Side-chain recognition between a nanobody and a bacterial DUF4160 protein

The starting design is a nanobody of 121 residues, modelled against a bacterial DUF4160 domain-containing protein. Every structure and binding effect described here is a computed prediction, and none is an experimental finding.

Target sequence: MSPTIFRERGYRFFFFSREESRSHVHVYCGSGEAKFWLEPEIELAKNYHLSRTQLKEIEGIIEAHYHELKSAWQRHFGS

Starting nanobody sequence: QVQLQESGGGLVQAGGSLRLSCAASGRTIDDYTMGWFRQAPGKEREFVAAIARVGSYTNYADSVKGRFTISRDNAKNTVYLQMNSLKPEDTAVYYCAAAERRGRLGEYGYWGQGTQVTVSS

Predicted complex (target, then binder):
């Protein structure tokens, strides 16, 4: 299981791909999962079973954690 | 495009409180994630708090959780940082910042001039 970057409101945020260079984050919860690109902008990449309301909620959480996510990405892949 | 001006800094004793304000002009803050950063002399600028465009989603640095509260008032085009239980290590210049949602400016691209907060023993 990939390490968790953080959890918020029942969502687990983590990095998955080791070979993908474009910054992204994966999100799991009980009802489904999604992937979001972080660059050049926050953009939904894939969605499995999350509702429009859940996706908007996740986007807001990513926005609030954006600095944290970008820093964590750099630490994970920057060396 | 968006211009940011901080206010409310000053000298305060440890344990005290201050409220910082960030007045925005040129654009409404409705479409921006807003944040507060700080920089102490000789240190790198560090993240303090952020509030998403949807006002209930916030994030805080571990060092300020439970003591600081970020808020926004889109009608007044203003962002606030309520700082309670201040400590000497909170001494820094505090910067307001804005991040556009779209385009290649997904990071904080707009910054204020900063306001000094000094916490004495």
């Amino acid at each position: 299981m990939s390490p968790t970057i953080f959890r918020e409101r029942g969502y687990r945020f983590f990095f998955f791909s080791r070979e993908e260079s474009r910054s992204h984050v994966h999100v799991y919860c009980g009802s489904g999962e999604a992937k979001f690109w972080l660059e050049p902008e926050i953009e939904l990449a894939k969605n499995y079973h999350l509702s429009r309301t859940q996706l908007k909620e996740i986007e807001g959480i990513i926005e609030a954690h954006y600095h944290e996510l970008k820093s964590a990405w750099q630490r994970h892949f920057g060396s | 495009q968006v211009q940011l001006q901080e206010s409310g800094g000053g000298l305060v004793q440890a344990g005290g409180s201050l409220r910082l304000s960030c007045a925005a002009s040129g654009r409404t803050i409705d479409d921006y994630t807003m944040g507060w950063f700080r920089q102490a002399p000789g240190k790198e600028r560090e993240f303090v708090a952020a509030i998403a465009r949807v006002g209930s989603y916030t994030n805080y640095a571990d060092s300020v959780k439970g003591r600081f509260t970020i808020s926004r008032d889109n009608a007044k085009n203003t962002v606030y940082l309520q700082m309670n239980s201040l400590k000497p290590e909170d001494t820094a210049v505090y910067y307001c910042a804005a991040a556009e949602r779209r385009g290649r400016l997904g990071e904080y691209g707009y910054w204020g001039q900063g306001t000094q907060v000094t916490v004495s023993s």

Numbering is sequential along each chain and follows no antibody scheme. The binder lies along a helical stretch of the target. In its CDR2, Tyr57 rests against target Arg9, Glu57, Gly60 and Ile61, Ala52 against Gly60 and Glu63, and Ala50 against Ala64. Binder Arg53 forms salt bridges with target Glu59 and Glu63, and binder Asn59 hydrogen bonds to Glu68. The framework residues Phe37 and Phe47 meet target His67, while Arg101 of CDR3 pairs with target Glu59.

The first variant is Y57R+G103A+G106S. Binder Tyr57 covers the patch around target Gly60, while in CDR3 Gly103 grazes target Pro40 and Glu41 and Gly106 grazes Tyr66. The combination is predicted to reduce affinity greatly. The model cannot place this binder with confidence. Losing the ring or restricting a glycine-containing loop could be responsible, but the effects cannot be separated.

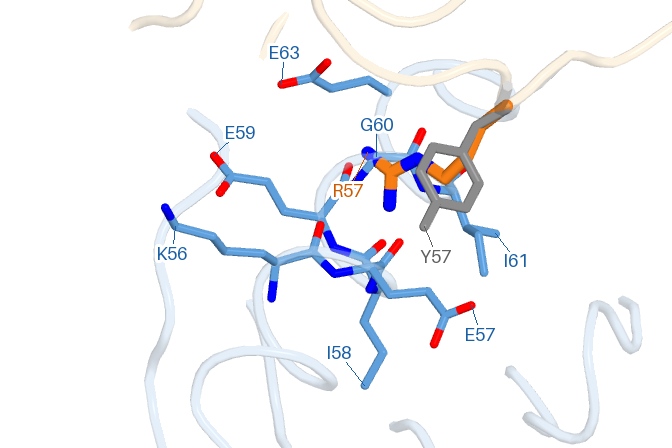
Y57R, with the variant laid onto the earlier pose near target Glu57, Gly60 and Ile61, shows the old side chain in gray, the new one in orange and target residues in blue. These views use one predicted model apiece and draw its polar contacts as dashes; a bond that most other predictions lack is treated as absent in the text.

The variant Y57F+G103N+L105H alters the same tyrosine and Gly103, together with CDR3 Leu105, which has no steady contact with the target. Predicted binding rises, and this becomes the best design so far. Phe57 keeps the tyrosine's partners, suggesting that the hydroxyl is dispensable. The backbone of Asn103 hydrogen bonds to that of target Pro40, while His105 makes no lasting contact. Binder Val54 also gains contacts with target Gly60 and Glu63. No single replacement can be given the credit, and all three are carried forward.

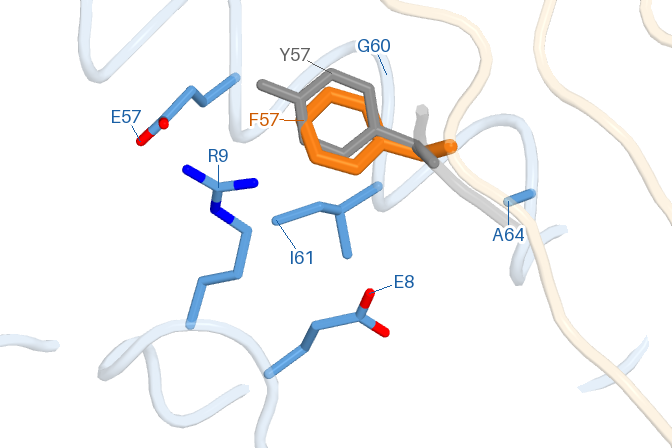
Y57F is shown with target Arg9, Glu57, Gly60 and Ile61.

T33L replaces a CDR1 threonine that leans against target Glu63. In the model, this variant looks like a step backward. Leucine touches the same glutamate, so the contacts do not explain the loss. Leucine branches farther from the backbone than threonine does, and that shape may suit the space less well.

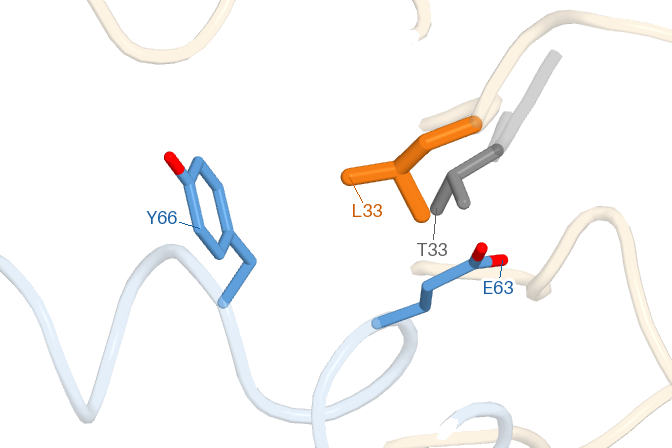
T33L is shown with target Glu63 and Tyr66.

R102F changes a CDR3 arginine that only brushes target Pro40 and Glu41. With it in place, the binder is predicted to underperform the best design so far. The ring settles against Glu41, but binder Asn103 loses its backbone bond to Pro40, and binder Thr33 and Glu107 lose contact with target Glu63 and Lys70, respectively. A positive side chain probably suits this acidic loop better than a ring does.

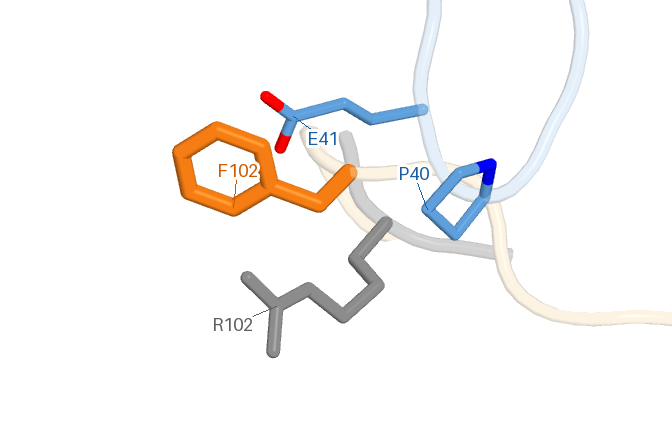
R102F is shown with target Pro40 and Glu41.

V54F enlarges a CDR2 valine that touches target Lys56, Glu59, Gly60 and Glu63 and makes a backbone hydrogen bond to Glu63. The replacement is expected to leave the binder holding the target less tightly. Phe54 finds no steady partner, and a new backbone bond from binder Ser56 to target Arg9 does not compensate. The ring may be too large to sit where valine does.

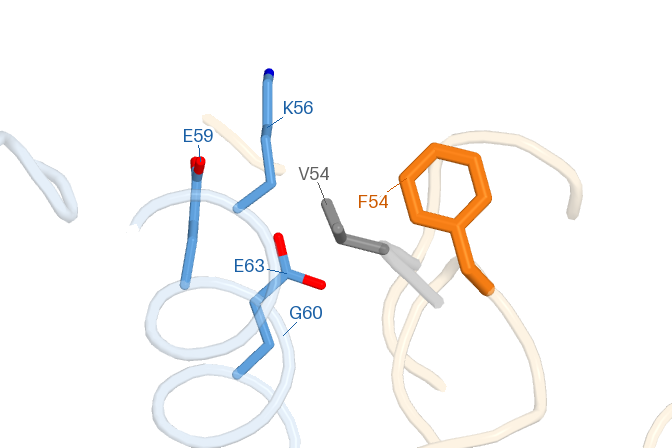
V54F is shown with target Lys56, Glu59, Gly60 and Glu63.

N103E replaces the binder asparagine whose backbone bonds to target Pro40. Its computed affinity trails that of the best design so far. Glu103 has no steady contact, and binder Thr33 and Glu107 again lose contacts, although binder Arg101 gains a hydrogen bond to the backbone of target Ile42. Repulsion from target Glu39 and Glu41 is a plausible cause.

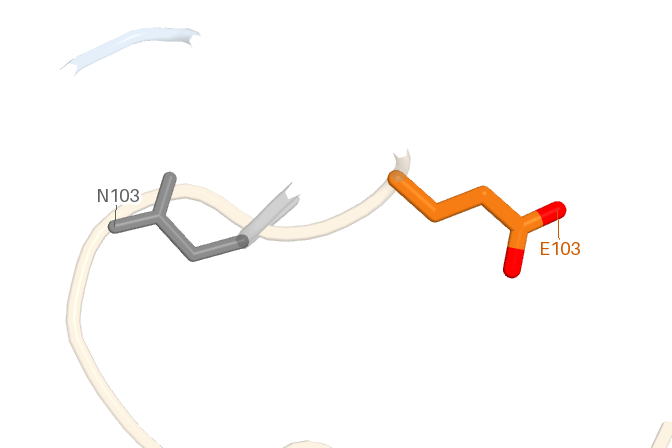
N103E is shown with the old binder laid onto the new pose and no target residue close enough to be drawn.

T58S removes a methyl group from a CDR2 residue in only glancing contact with target Glu8, Ala64 and His65. The model treats it as an affinity-reducing change. Serine skims Ala64 alone, and the same contacts of binder Thr33 and Glu107 lapse. Such marginal contacts explain little, though threonine may help hold the shape of the segment between binder Phe57 and Asn59.

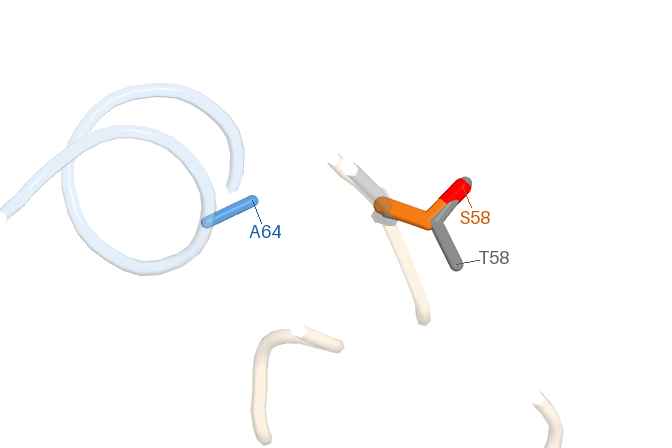
T58S is shown with target Ala64.

F57S exchanges the binder ring that spans target Arg9, Glu57, Gly60 and Ile61 for a small polar group. Predicted binding drops. Serine reaches only Gly60, and binder Val54 loses its hold on target Lys56 and Gly60. A glycine in a helix leaves a shallow, open surface that a flat ring can cover, and serine is probably too small to do so.

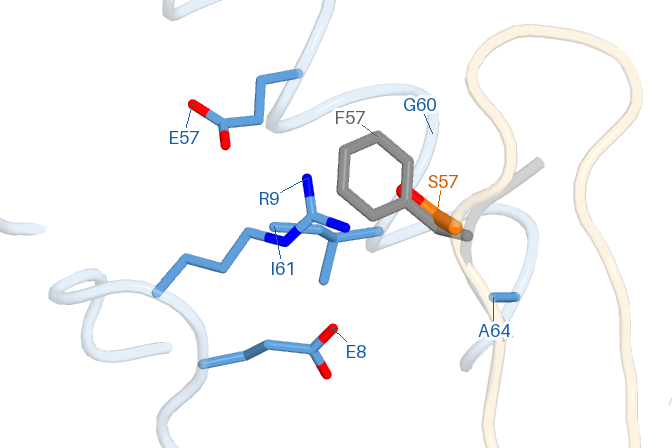
F57S is shown with target Arg9, Glu57, Gly60 and Ile61.

A50M lengthens the CDR2 alanine that faces target Ala64. By prediction, this is a large step backward. No reliable placement emerges for the variant. Two alanines in contact imply a very close approach, and methionine probably cannot fit without pushing the proteins apart.

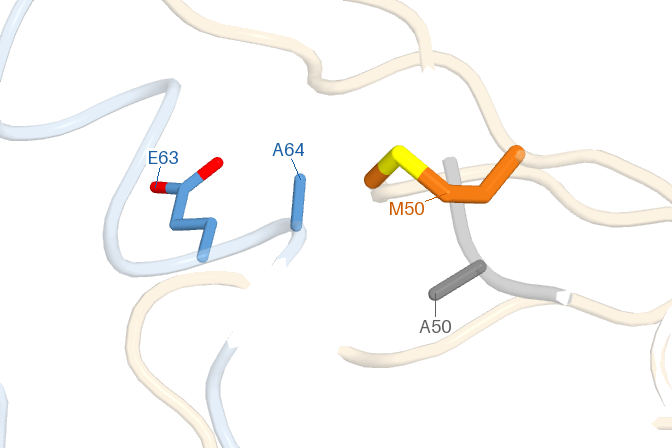
A50M is shown with target Glu63 and Ala64.

A99K lengthens a CDR3 alanine that has no steady contact with the target. With it in place, the modelled binder outperforms the best design so far and takes its place. Lys99 reaches target Tyr66. Its methylene groups offer a nonpolar surface to the aromatic ring, so the gain plausibly comes from spanning a gap that alanine leaves open. Lys99 is carried forward.

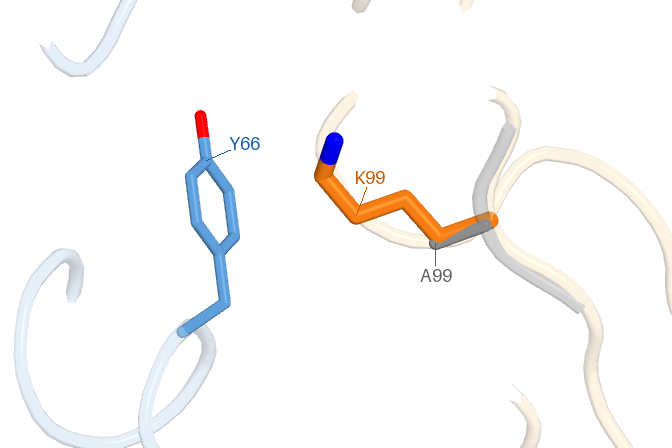
A99K is shown with target Tyr66.

F57G removes the binder side chain that covers target Arg9, Glu57, Gly60 and Ile61. The binder is predicted to hold the target far less tightly. Glycine only skims the helix, binder Val54 loses contact with target Gly60 and Glu63, and binder Asn59 loses its bond to Glu68. New hydrogen bonds from binder Ser56 to target Arg9 do not make up the difference. As with serine, the result suggests that the ring both covers the helix and steadies CDR2.

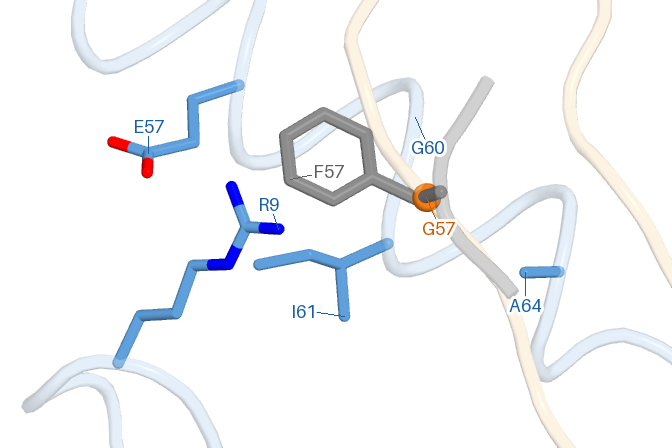
F57G is shown with target Arg9, Glu57, Gly60 and Ile61.

R53T replaces the CDR2 arginine that forms salt bridges with target Glu59 and Glu63. The predicted affinity about equals that of the best design so far, which is retained. Threonine keeps the backbone hydrogen bond to Glu63 and bonds to it through its side chain as well. Exposed salt bridges often yield little net energy because water competes for both charges, which may be why a short hydrogen bond can stand in for them.

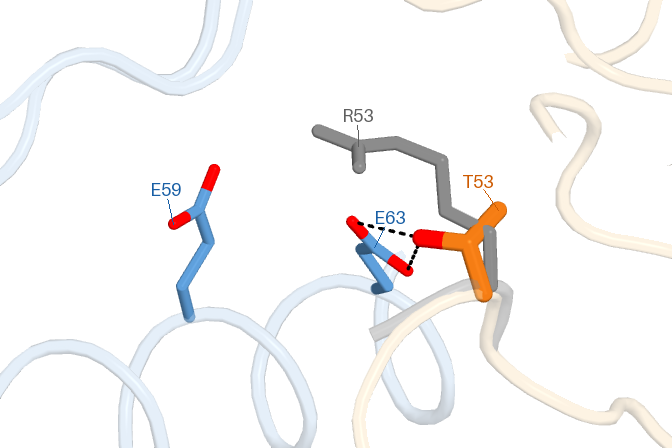
R53T is shown with target Glu59 and Glu63.

T33G strips the side chain from binder Thr33, which in the current design only grazes target Glu63. This is computed to be an affinity-reducing change. Glycine also grazes Glu63, but binder Arg53 loses its salt bridge to target Glu59, and binder Val54 loses its Gly60 contact and its backbone bond to Glu63. The side chain at position 33 may therefore support the neighboring CDR2.

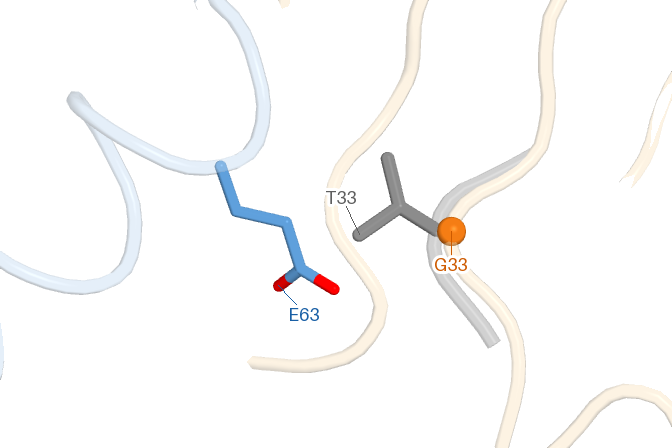
T33G is shown with target Glu63.

A50P+F57Y+K99R alters three contacting binder residues: Ala50 at target Ala64, Phe57 on the Gly60 patch and Lys99 at Tyr66. Predicted binding falls steeply. Each new residue keeps its predecessor's partners, but binder Phe47 leaves target His67, and binder Glu107 loses its contact with Tyr66 and its bond to His67. Proline is a reasonable suspect because it constrains the backbone and lacks an amide hydrogen, although this variant does not isolate it.

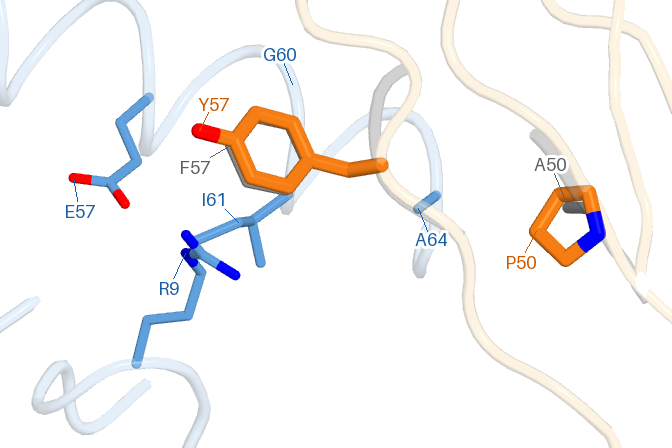
F57Y and A50P are shown with target Arg9, Glu57, Gly60, Ile61 and Ala64.

K99L removes the charge from the binder residue that lies against target Tyr66. In the model it looks like an even trade, and lysine stays. Leucine also reaches Tyr66, and binder Thr33 gains a hydrogen bond to target Glu63. Against this, binder Arg101 loses a salt bridge to target Glu41, and binder Glu107 loses interactions with Tyr66 and His67. Nonpolar contact with the tyrosine appears to matter more at position 99 than charge does.

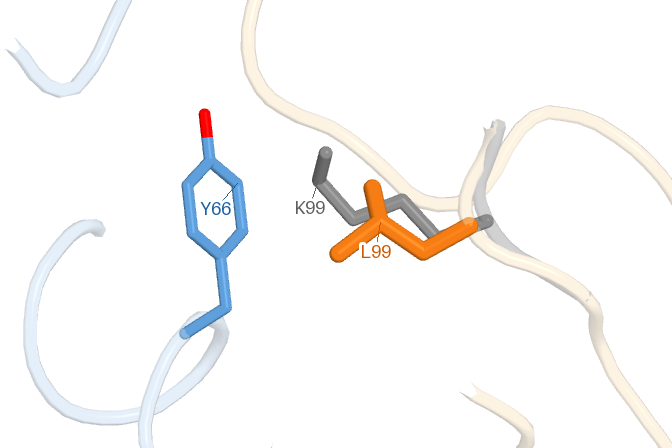
K99L is shown with target Tyr66.

V54P+K99S+N103R changes binder Val54 on the target helix, Lys99 at target Tyr66 and Asn103 at target Pro40. With these in place, the binder is predicted to fall far short of the best design so far. Pro54 hardly reaches Glu63, and neither Ser99 nor Arg103 has a steady partner. Binder Arg53 and Arg101 also lose their salt bridges to target Glu59 and Glu41, respectively. Proline cannot donate a backbone hydrogen bond and serine is probably too short for Tyr66, but the blame cannot be apportioned.

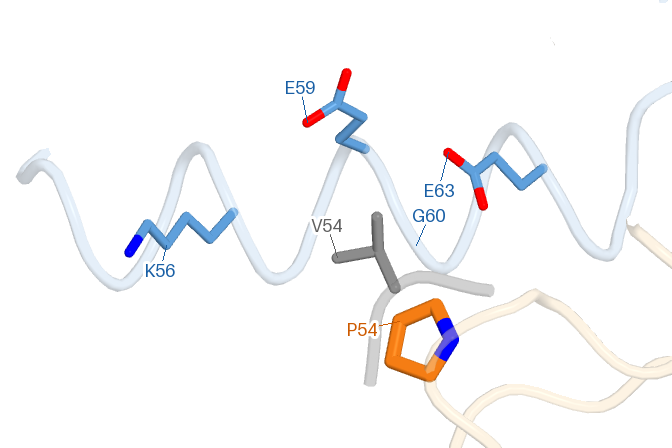
V54P is shown with target Lys56, Glu59, Gly60 and Glu63.

T33I replaces the binder threonine at the edge of target Glu63 with a larger, nonpolar residue. It is expected to leave the binder holding the target more tightly, and it becomes the best design so far. Ile33 sits against Glu63, and binder Ser56 gains a backbone bond to target Arg9, although binder Val54 gives up its contacts with Gly60 and Glu63. Isoleucine shares threonine's branch at the beta carbon, which leucine and glycine lack, so it may preserve a useful shape while adding surface.

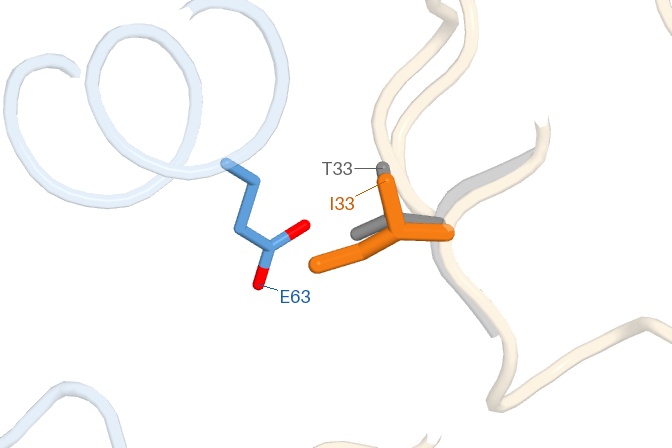
T33I is shown with target Glu63.

N59F replaces a CDR2 asparagine that touches target Ala64 and His65 and hydrogen bonds to His65 and Glu68. Its predicted affinity lies far below that of the best design so far. The model finds no dependable arrangement for the complex. A phenyl ring cannot make the amide's hydrogen bonds and is probably too bulky for this position.

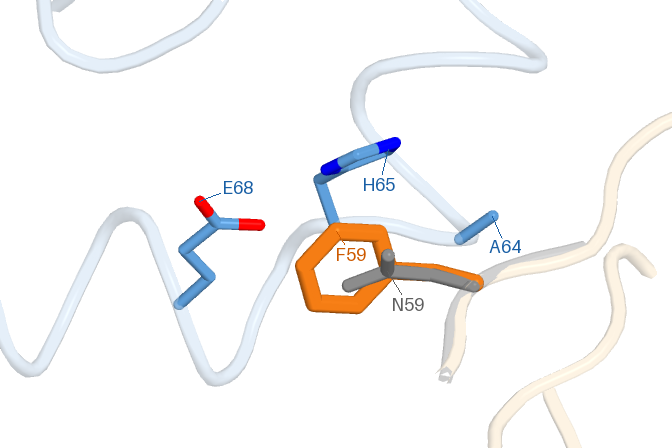
N59F is shown with the variant laid onto the earlier pose, beside target Ala64, His65 and Glu68.

The best design overall carries T33I+Y57F+A99K+G103N+L105H. It is predicted to bind far better than the starting design, and its interface is modelled with confidence.

Final nanobody sequence: QVQLQESGGGLVQAGGSLRLSCAASGRTIDDYIMGWFRQAPGKEREFVAAIARVGSFTNYADSVKGRFTISRDNAKNTVYLQMNSLKPEDTAVYYCAAKERRNRHGEYGYWGQGTQVTVSS

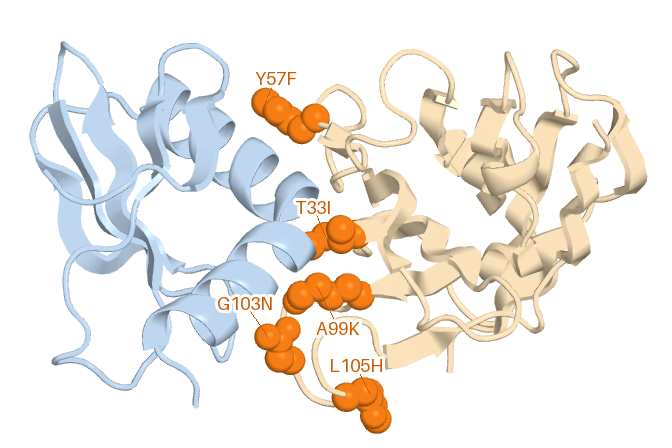
The whole final complex is shown with the target in pale blue, the binder in pale orange and the side chains that differ from the start as orange spheres.

The predictions favor a binder that fits closely along the target's helical surface from Glu57 to Lys70. CDR2 carries much of this interface, with an aromatic ring at binder position 57 over target Gly60 and Ile61, alanine at 50 opposite Ala64, and a compact amide at 59 for His65 and Glu68. Beside target Glu63, they favor a beta-branched residue at binder position 33, preferably isoleucine, and accept either arginine or threonine at 53. Target Tyr66 is best met by a side chain at binder position 99 with nonpolar reach, such as lysine or leucine. In the final model, binder Asn103 bonds to target Glu39, Pro40 and Tyr66, while binder Phe37, Phe47 and Glu107 gather around His67, although replacements at those last three positions remain untested.

The predictions disfavor added bulk at binder positions 50, 54 and 59, small residues at 57, leucine or glycine at 33, and serine at 58. Near the target's acidic loop, they also disfavor phenylalanine at binder position 102 and glutamate at 103. Prolines in CDR2 warrant caution, although they appear only alongside other replacements.